The target is a bacterial GGDEF domain-containing protein.

Target sequence: MAKRQILATASSAPVDAPAFGRAAKQATEKDATVSFFSIDLDDLYSLNAAIGRGAGDRVISAATGALVRAAAQEKWTVGRIGGDEFTVLLPGVALEQAFLRAEKLRAEIGEALKKAVPERRCTASIGVANYPRDAKNADELARKAGLALYAAKEQGGDAVSLTPGENMVLRSSYYAAPQLGRLRSLAERQKKKEAVLLREGLDDLLRKYDRAS

Starting minibinder sequence: MSELLKKFIEIFKKYKDAKEALKAAVKLIEENREEFKKVLEELAELQEKEKDPKIKRIYSRIFHIILYVLKGFNESEEELVKFAKEIIKEIKS

Backbone model:
């Protein structure tokens, strides 16, 4: 039947990774600015372990629905890169508006997940990058959005983040648990992120040893 | 434009040194964190509607200083000072 054929070819579903990549390349060649979201569902493995594999399918379906609904109101292209990984392309949207839209989208996804699996908290994290602000081409744009997504996960998830600065290098170390507890308490009192306080501490330490020379 | 945003911009008109302007700006943001969340929305709209690329760029840099201070994103002080230098340069040109 012609109606079913038309519905089967409608573009309401997320596109695959190759199609999304072509759209991103075309957009960066055509538009003065293009924003890009990398999206990942938080702790999906733990969700499946706690309440069964059907729960993962429900949250993926709910996240897909929320993304498609948001994209239908805009000129966004939605991609599904993997099982719980999605991308969104926002041609013509500057980084400032894209960030605010990503915060709103994260909240909308969160509400959809809560309805789909009320038994257990499930959230999403979003990395936001922009051409030409963060990247010179579509491939770099995708990579920078991925770095931003990783940064959101490092903040504990359920967050939107931007690409780390080009001069920023990730370092990991072990700390004594009581020391980290004190850092957390200080961060709460000062209304600062722990990472900000650690960077301040490194600056202070370096100044201390610079004065010794 | 909101009064708080006007006050923020006046910091960059007042100071010649970008690092000192940034310090004053950070203090203003930290003293008014909730209000600056609304200023981010205002700036995104101003930036989107602005046709003059110089003014558009100023709004963008202000937005990003505020955002990085509020969110504590992974950005160096050196990069934020560069943003402040760009704001000062464009305001005075």
């Amino acid at each position: 039947m012609a109606k079913r054929q038309i519905l089967a070819t409608a573009s309401s579903a997320p596109v695959d990774a190759p199609a999304f990549g072509r759209a991103a390349k075309q957009a960066t060649e055509k538009d003065a600015t293009v924003s890009f979201f990398s999206i990942d569902l938080d702790d999906l493995y733990s969700l499946n372990a706690a309440i069964g594999r059907g729960a993962g399918d429900r949250v993926i379906s709910a996240a897909t629905g929320a993304l498609v609904r948001a994209a239908a109101q805009e000129k966004w292209t939605v991609g599904r890169i993997g099982g719980d990984e999605f991308t969104v392309l926002l041609p013509g949207v500057a980084l400032e508006q894209a960030f605010l839209r990503a915060e709103k989208l994260r909240a909308e996804i969160g509400e959809a997940l809560k309805k789909a699996v009320p038994e257990r908290r499930c959230t999403a994290s979003i990395g936001v990058a922009n051409y030409p602000r963060d990247a010179k081409n579509a491939d770099e744009l995708a990579r920078k959005a991925g770095l931003a997504l990783y940064a959101a996960k490092e903040q504990g998830g359920d967050a939107v983040s931007l690409t780390p600065g080009e001069n920023m290098v990730l370092r990991s170390s072990y700390y004594a648990a009581p020391q980290l507890g004190r850092l957390r308490s200080l961060a709460e009192r000062q209304k600062k992120k722990e990472a900000v306080l650690l960077r301040e501490g490194l600056d202070d330490l370096l100044r201390k040893y610079d004065r010794a020379s | 434009m909101s009064e708080l945003l006007k006050k923020f911009i006046e910091i960059f008109k007042k100071y010649k040194d970008a690092k000192e302007a940034l310090k004053a700006a950070v203090k203003l943001i930290e003293e008014n964190r909730e209000e600056f969340k609304k200023v981010l929305e205002e700036l995104a709209e101003l930036q989107e509607k602005e046709k003059d690329p110089k003014i558009k760029r100023i709004y963008s840099r202000i937005f990003h200083i505020i955002l990085y201070v509020l969110k504590g994103f992974n950005e160096s002080e050196e990069e934020l000072v560069k943003f402040a230098k760009e704001i000062i340069k464009e305001i005075k040109s």

All structures here are predicted, and every outcome is computed from them rather than measured.

## Trial 1: E30R, Q47F, F63M

The starting design is the first baseline. Its Phe63 packs against the target's Glu96 and Leu100, while Glu30 grazes the target's Lys192 and Gln47 grazes Ala94 and Glu96. Together the changes are predicted to impair binding severely. The model cannot place the variant with confidence. Losing the aromatic ring at 63 may matter, but the three effects cannot be separated.

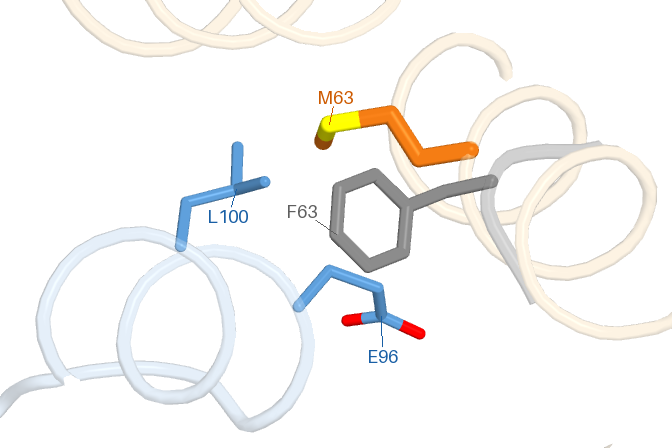
F63M beside target Glu96 and Leu100, with the old side chain gray, the new one orange and target residues blue. Here and below, any dashes link polar atoms that lie close in one sampled model; some don't hold up in repeat predictions, and the text doesn't count them.

## Trial 2: E48L, Y68R

Binder Glu48 hydrogen-bonds to the target's Gln97, and Tyr68 rests on its Leu162. Replacing both is expected to hurt. Leucine cannot make the side-chain hydrogen bond, and Arg68 brings a positive charge near the target's Arg199. Either could outweigh a new hydrogen bond from binder Gln47 to target Glu96.

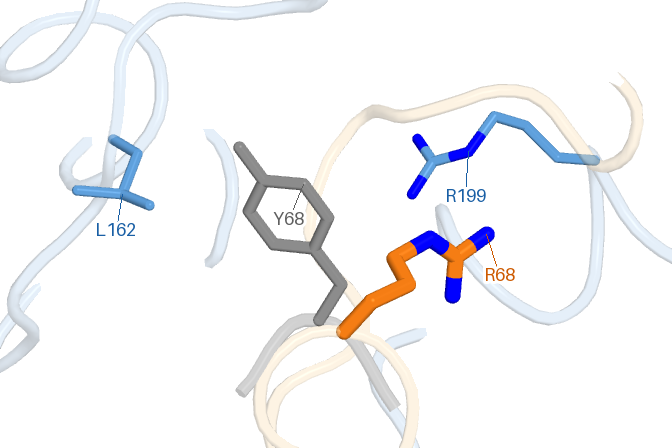
Y68R with target Leu162 and Arg199.

## Trial 3: S60K, Y68A, N74M

Binder Ser60 hydrogen-bonds to the target's Glu96 and Arg133, and Tyr68 contacts Leu162. In a binder loop, Asn74 packs on target Pro164 and hydrogen-bonds to Arg199 and, backbone to backbone, to Gly165. The result is a large predicted loss. Lys60 merely packs on Glu96, Ala68 has no lasting contact, and Met74 lies against Pro164 and Met168 without either hydrogen bond. The added packing probably cannot repay so many lost polar links.

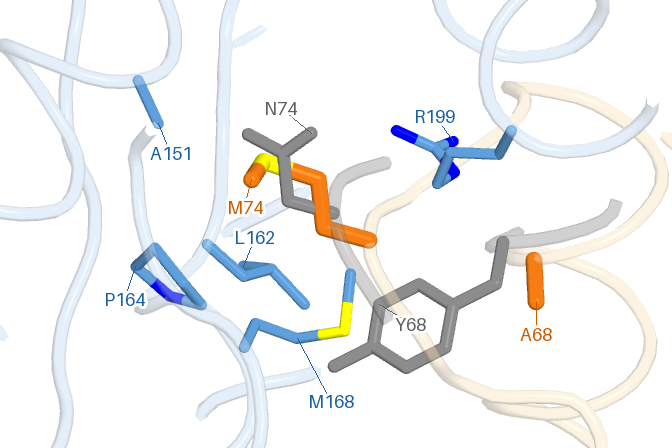
N74M and Y68A with target Ala151, Leu162, Pro164, Met168 and Arg199.

## Trial 4: F63E, H64E, S76M

Binder Phe63 sits on the target's Glu96 and Leu100. His64 packs against Leu95, Glu96 and Arg133, hydrogen-bonding to the last two, and Ser76 brushes Met168. The variant is far less likely to bind, by the model, which finds no reliable arrangement. Two new carboxylates facing the target's Glu96 would plausibly repel it and be costly to bury.

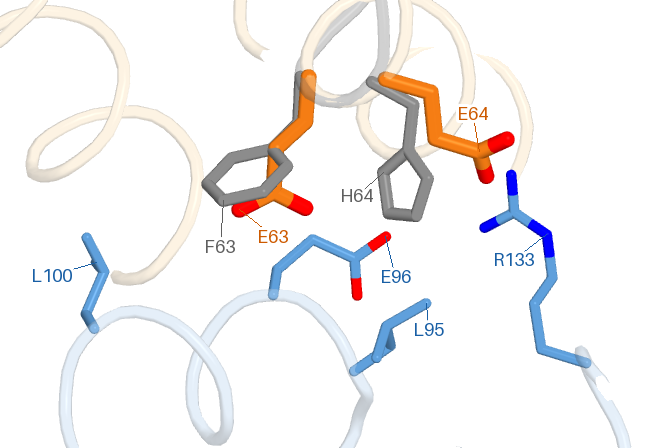
H64E and F63E laid onto the earlier design's pose, with target Leu95, Glu96, Leu100 and Arg133.

## Trial 5: H64L, N74P

Binder His64 hydrogen-bonds to the target's Glu96 and Arg133, and Asn74 to Gly165 and Arg199. This pair of changes is predicted to stabilize the complex and becomes the baseline. Leu64 packs on Arg133, while Pro74 packs on Pro164 and Met168 and keeps the backbone bond to Gly165. The old side-chain hydrogen bonds thus appear dispensable. Proline restricts the backbone and may hold the loop in a suitable shape, though either change could supply the gain.

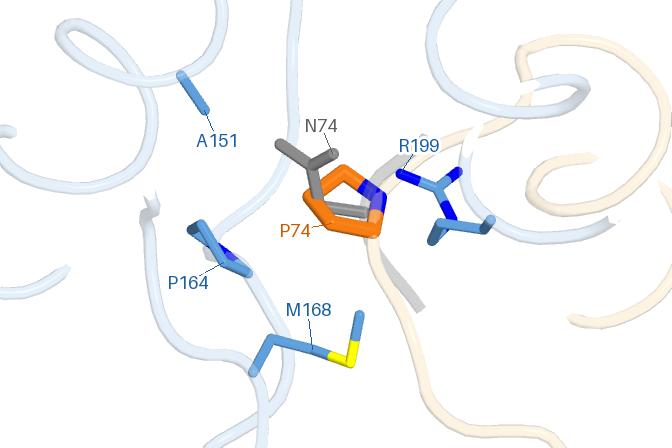
N74P with target Ala151, Pro164, Met168 and Arg199.

## Trial 6: A44V, E45M, P74I

Binder Ala44 lies against the target's Glu96 and Gln97, with a backbone hydrogen bond to the latter. Glu45 grazes Gln97, and Pro74 meets Pro164, Gly165 and Met168. The changes are expected to hurt badly. Val44 reaches the target's Leu100 but loses its hydrogen bond, Met45 makes no steady contact, and Ile74 gives up all of proline's partners. Two separate parts of the interface seem to be disturbed.

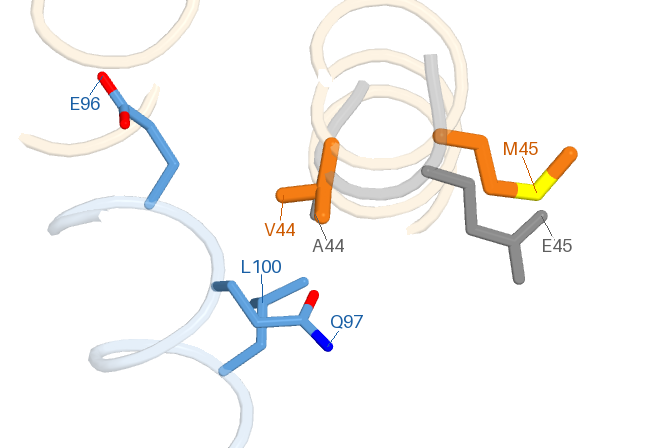
A44V and E45M with target Glu96, Gln97 and Leu100.

## Trial 7: E30L, E45L, L67A

Binder Leu67 packs between the target's Phe99 and Leu162, whereas Glu30 and Glu45 only skim Lys192 and Gln97. The model predicts impaired binding. Both new leucines remain peripheral, and Ala67 no longer holds contact with the target. The likeliest cause is that alanine is too short to cover this hydrophobic patch, even though binder Phe63 now reaches Phe99.

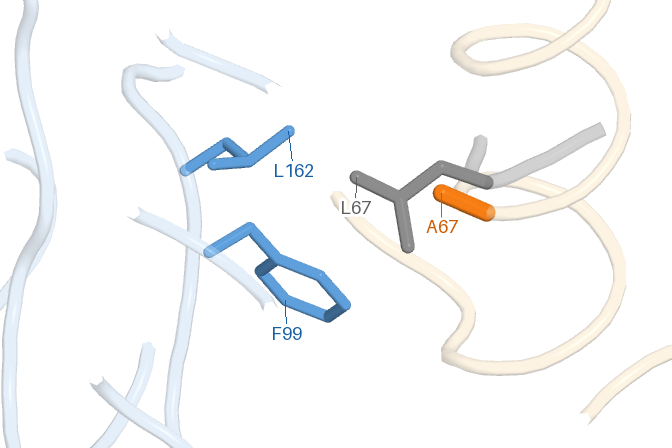
L67A with target Phe99 and Leu162.

## Trial 8: R33E, E41L

Binder Arg33 lightly touches the target's Lys191, and Glu41 packs on Leu100. A predicted loss follows. Both replacements keep the same partners, while binder Ala44 trades contact with Gln97 for Leu100. An acid near lysine and a leucine against leucine look chemically reasonable, and the contacts do not explain the result.

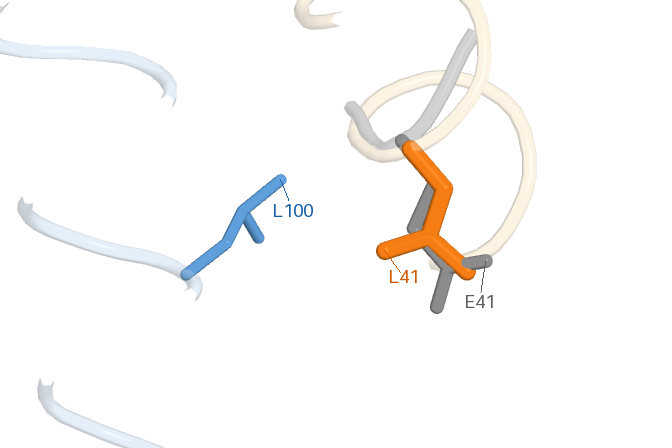
E41L with target Leu100.

## Trial 9: R61N, E75K

Binder Arg61 has no persistent partner, and Glu75 grazes the target's Gly165 and Met168. Predicted binding is essentially unchanged, so the baseline stays. Asn61 hydrogen-bonds to target Arg133 and Lys75 packs on Gly165, but binder Leu64 loses its contact with Arg133. These shifts may simply cancel.

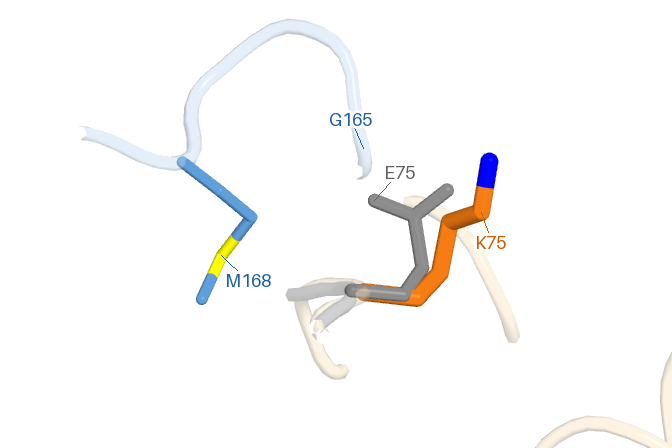
E75K with target Gly165 and Met168.

## Trial 10: A44I, F83I

Binder Ala44 fits against the target's Glu96 and Gln97, and Phe83 just reaches Arg133. The changes are predicted to destabilize the complex greatly. Ile44 adds contact with Leu100 but loses the backbone bond to Gln97, and Ile83 has no steady partner. Binder Glu41, Gln47 and Leu67 each lose a contact, suggesting that the bulkier residue at 44 wedges the surfaces apart. Removing Phe83 could also disturb the binder's own packing.

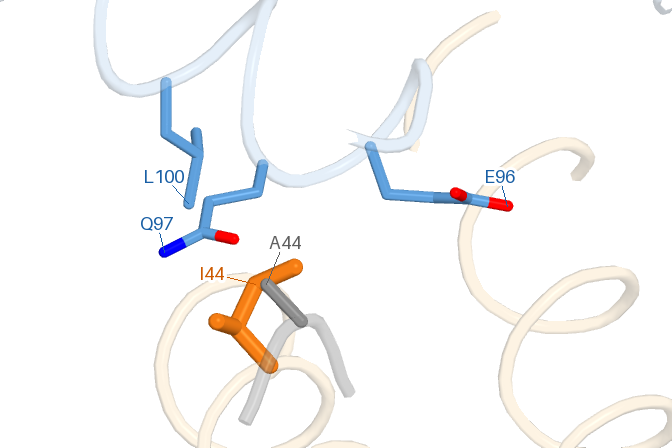
A44I with target Glu96, Gln97 and Leu100.

## Trial 11: Q47Y, S60K, L64D

Binder Gln47 packs on the target's Glu96, Ser60 hydrogen-bonds to it, and Leu64 lies on Arg133. The predicted loss is severe, and no trustworthy complex emerges. Aspartate might pair with Arg133, but as in trial 4, an acid at 64 would also sit near Glu96. The larger residues at 47 and 60 may add crowding.

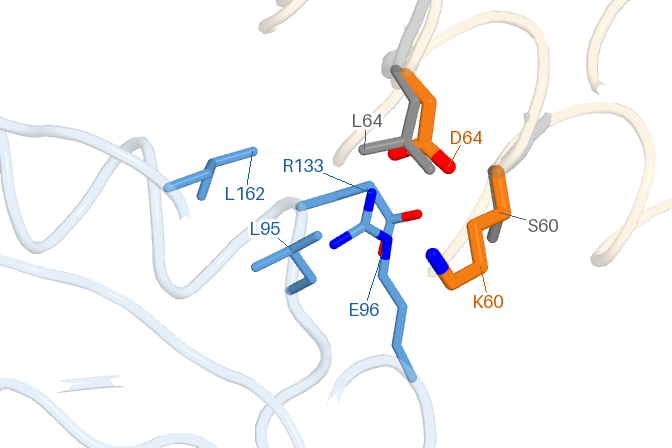
L64D and S60K laid onto the earlier design's pose, with target Leu95, Glu96, Arg133 and Leu162.

## Trial 12: L64Y, Y68F, K71T

In this baseline, binder Leu64 packs on the target's Arg133 and Tyr68 hydrogen-bonds to it. Lys71 rests on Phe99 and forms a salt bridge with Glu103. The combination is predicted to improve binding and is carried forward as the baseline.

Tyr64 now packs on target Leu162, Phe68 has no steady contact, and Thr71 only brushes the surface. Binder Phe63 gains Phe99 and Pro74 gains Ala151, while Phe73 releases Phe99 and Ser161. Rearranged hydrophobic packing seems to outweigh the lost salt bridge and hydrogen bond, but no single change can be credited.

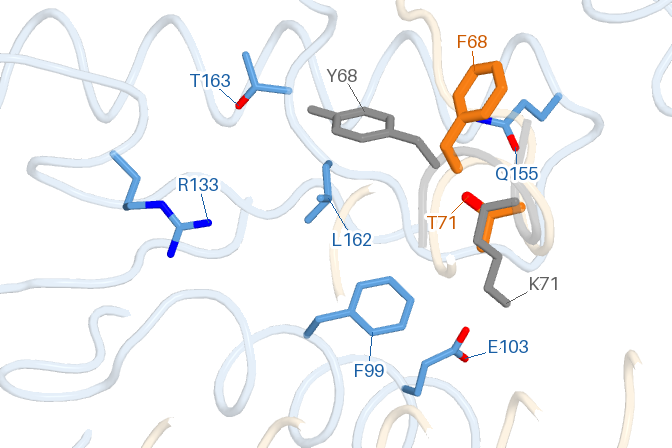
K71T and Y68F with target Phe99, Glu103, Arg133, Gln155, Leu162 and Thr163.

## Trial 13: A44Q, E75L

Binder Ala44 now nestles against the target's Glu96, Gln97 and Leu100, and Glu75 skims Gly165 and Met168. This variant is much less likely to bind, by the model, and its placement is uncertain. Position 75 accepted lysine in trial 9, so suspicion falls on glutamine, which probably needs more room than position 44 offers.

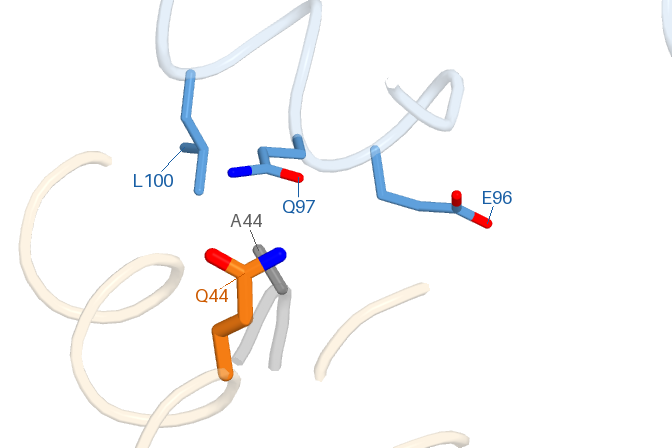
A44Q with target Glu96, Gln97 and Leu100.

## Trial 14: L40I, A44L

Binder Leu40 grazes the target's Leu100, one helical turn from Ala44 and its contacts with Glu96, Gln97 and Leu100. Binding is predicted to suffer heavily. Ile40 packs on Leu100, but Leu44 loses it. Despite gains elsewhere, including a salt bridge from binder Glu30 to target Lys192, binder Gln47, Glu48 and Phe63 all lose interactions. Again, bulk at 44 appears to unseat nearby residues.

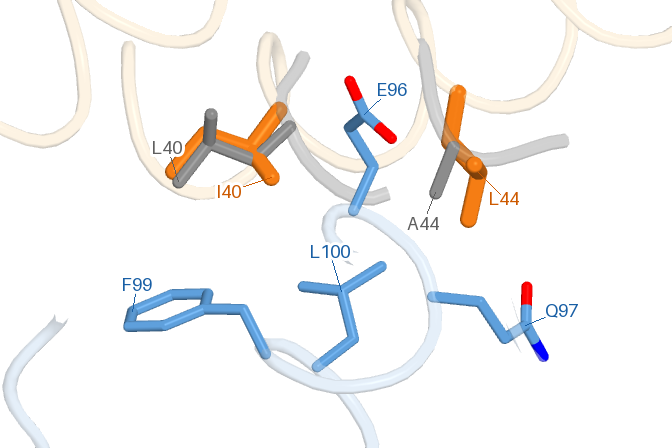
A44L and L40I with target Glu96, Gln97, Phe99 and Leu100.

## Trial 15: E41Q, L67S

Binder Glu41 touches the target's Leu100, and Leu67 spans Phe99 and Leu162. The changes are expected to hurt greatly, and the model settles on no dependable complex. Glutamine preserves the size of glutamate, so serine is the likelier cause. Like alanine in trial 7, it is too small for the hydrophobic patch, and it is polar as well.

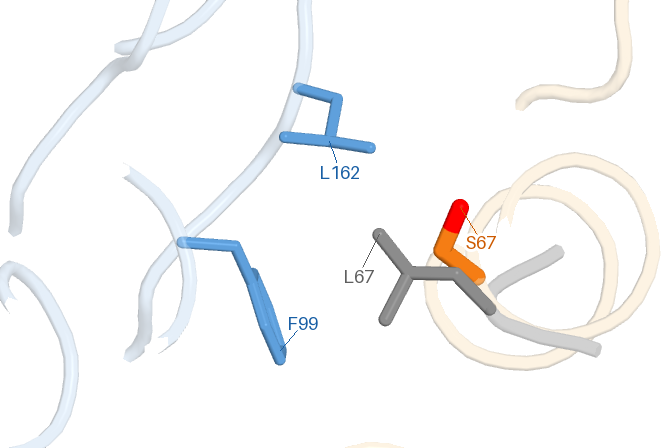
L67S with target Phe99 and Leu162.

## Trial 16: Q47H, E48K, P74D

Binder Gln47 packs on the target's Glu96, and Glu48 hydrogen-bonds to Gln97. Pro74 contacts Ala151, Pro164 and Met168 and bonds through its backbone to Gly165. The complex is predicted to be far less stable. His47 keeps its contact, but Lys48 scarcely reaches Gln97, and Asp74 exchanges all of proline's interactions for a salt bridge to Arg199. That ion pair and new hydrogen bonds from binder Glu45 and Ser60 apparently cannot replace the close fit.

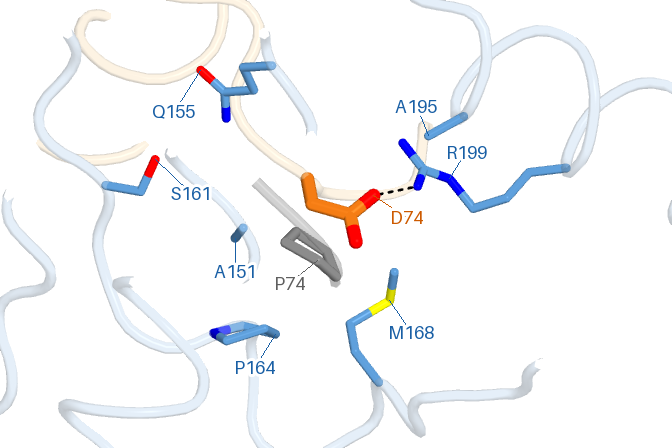
P74D with target Ala151, Gln155, Ser161, Pro164, Met168, Ala195 and Arg199.

## Trial 17: F73Y, P74G

Binder Phe73 packs on the target's Leu162, next to Pro74 and its contacts with Ala151, Pro164, Gly165 and Met168. The outcome is a steep predicted loss, with no confidently placed binder. Glycine removes proline's packing surface and probably loosens the loop, while tyrosine may bury a hydroxyl without a partner.

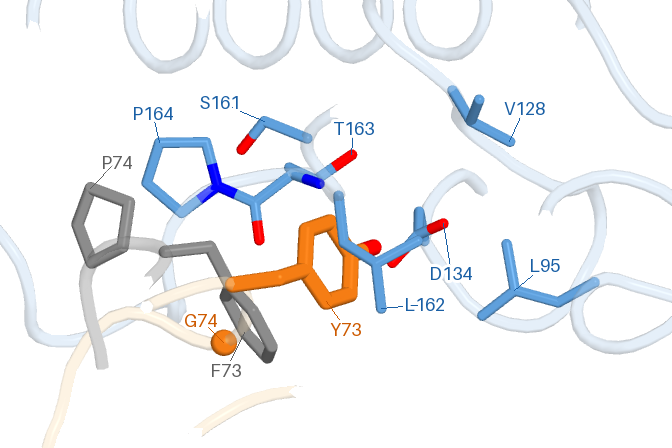
F73Y and P74G laid onto the earlier design's pose, with target Leu95, Val128, Asp134, Ser161, Leu162, Thr163 and Pro164.

## Trial 18: E45S, G72L, S76R

The backbone of binder Gly72 hydrogen-bonds to the target's Arg199. Glu45 grazes Gln97, and Ser76 grazes Asn167 and Met168. The changes are predicted to impair binding sharply, leaving the binder's position unresolved. Glycine can adopt backbone angles that strain leucine, so a distorted loop is a reasonable, though untested, explanation.

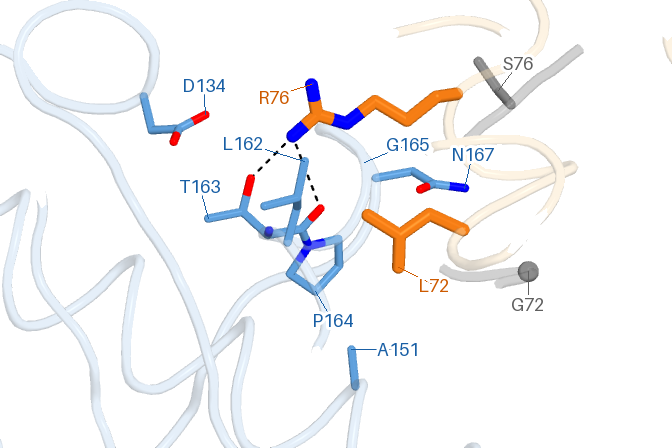
S76R and G72L with target Asp134, Ala151, Leu162, Thr163, Pro164, Gly165 and Asn167.

## What the target wants

The best design comes from trial 12 and carries H64Y, Y68F, K71T and N74P relative to the start. It is predicted to bind better than the starting design, with a confidently modelled interface.

Final sequence: MSELLKKFIEIFKKYKDAKEALKAAVKLIEENREEFKKVLEELAELQEKEKDPKIKRIYSRIFYIILFVLTGFPESEEELVKFAKEIIKEIKS

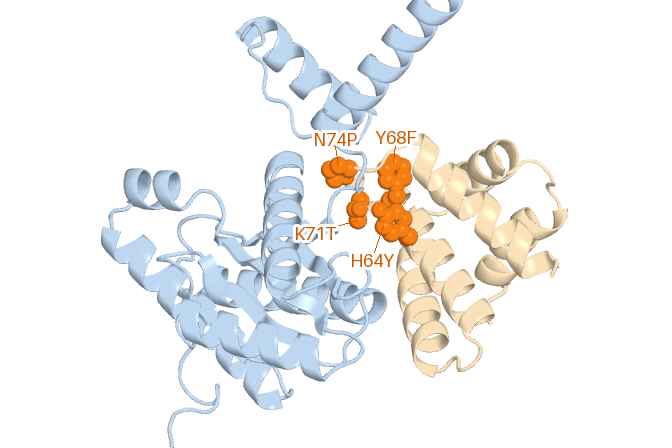
The final complex, with the target pale blue, the binder pale orange and side chains that differ from the start as orange spheres.

The predictions favor hydrophobic coverage of the target's Phe99 and Leu162, supplied by binder Phe63, Tyr64, Leu67 and Phe73. Position 64 accommodates leucine or tyrosine, and 67 appears to need leucine's reach. Against the target's Glu96, Gln97 and Leu100, they favor a small alanine at binder position 44, with Glu48 and Ser60 providing hydrogen bonds nearby. In the binder's loop, they favor Gly72, whose backbone meets target Arg199, and Pro74, which fits against Ala151, Pro164 and Met168 while keeping the backbone bond to Gly165.

Since every trial combines changes, the warnings for individual binder positions are inferences. The predictions argue against larger residues at 44, acids at 63 or 64, lysine at 60, small residues at 67, and giving up proline at 74. Overall, they favor snug packing and a preserved loop over added salt bridges.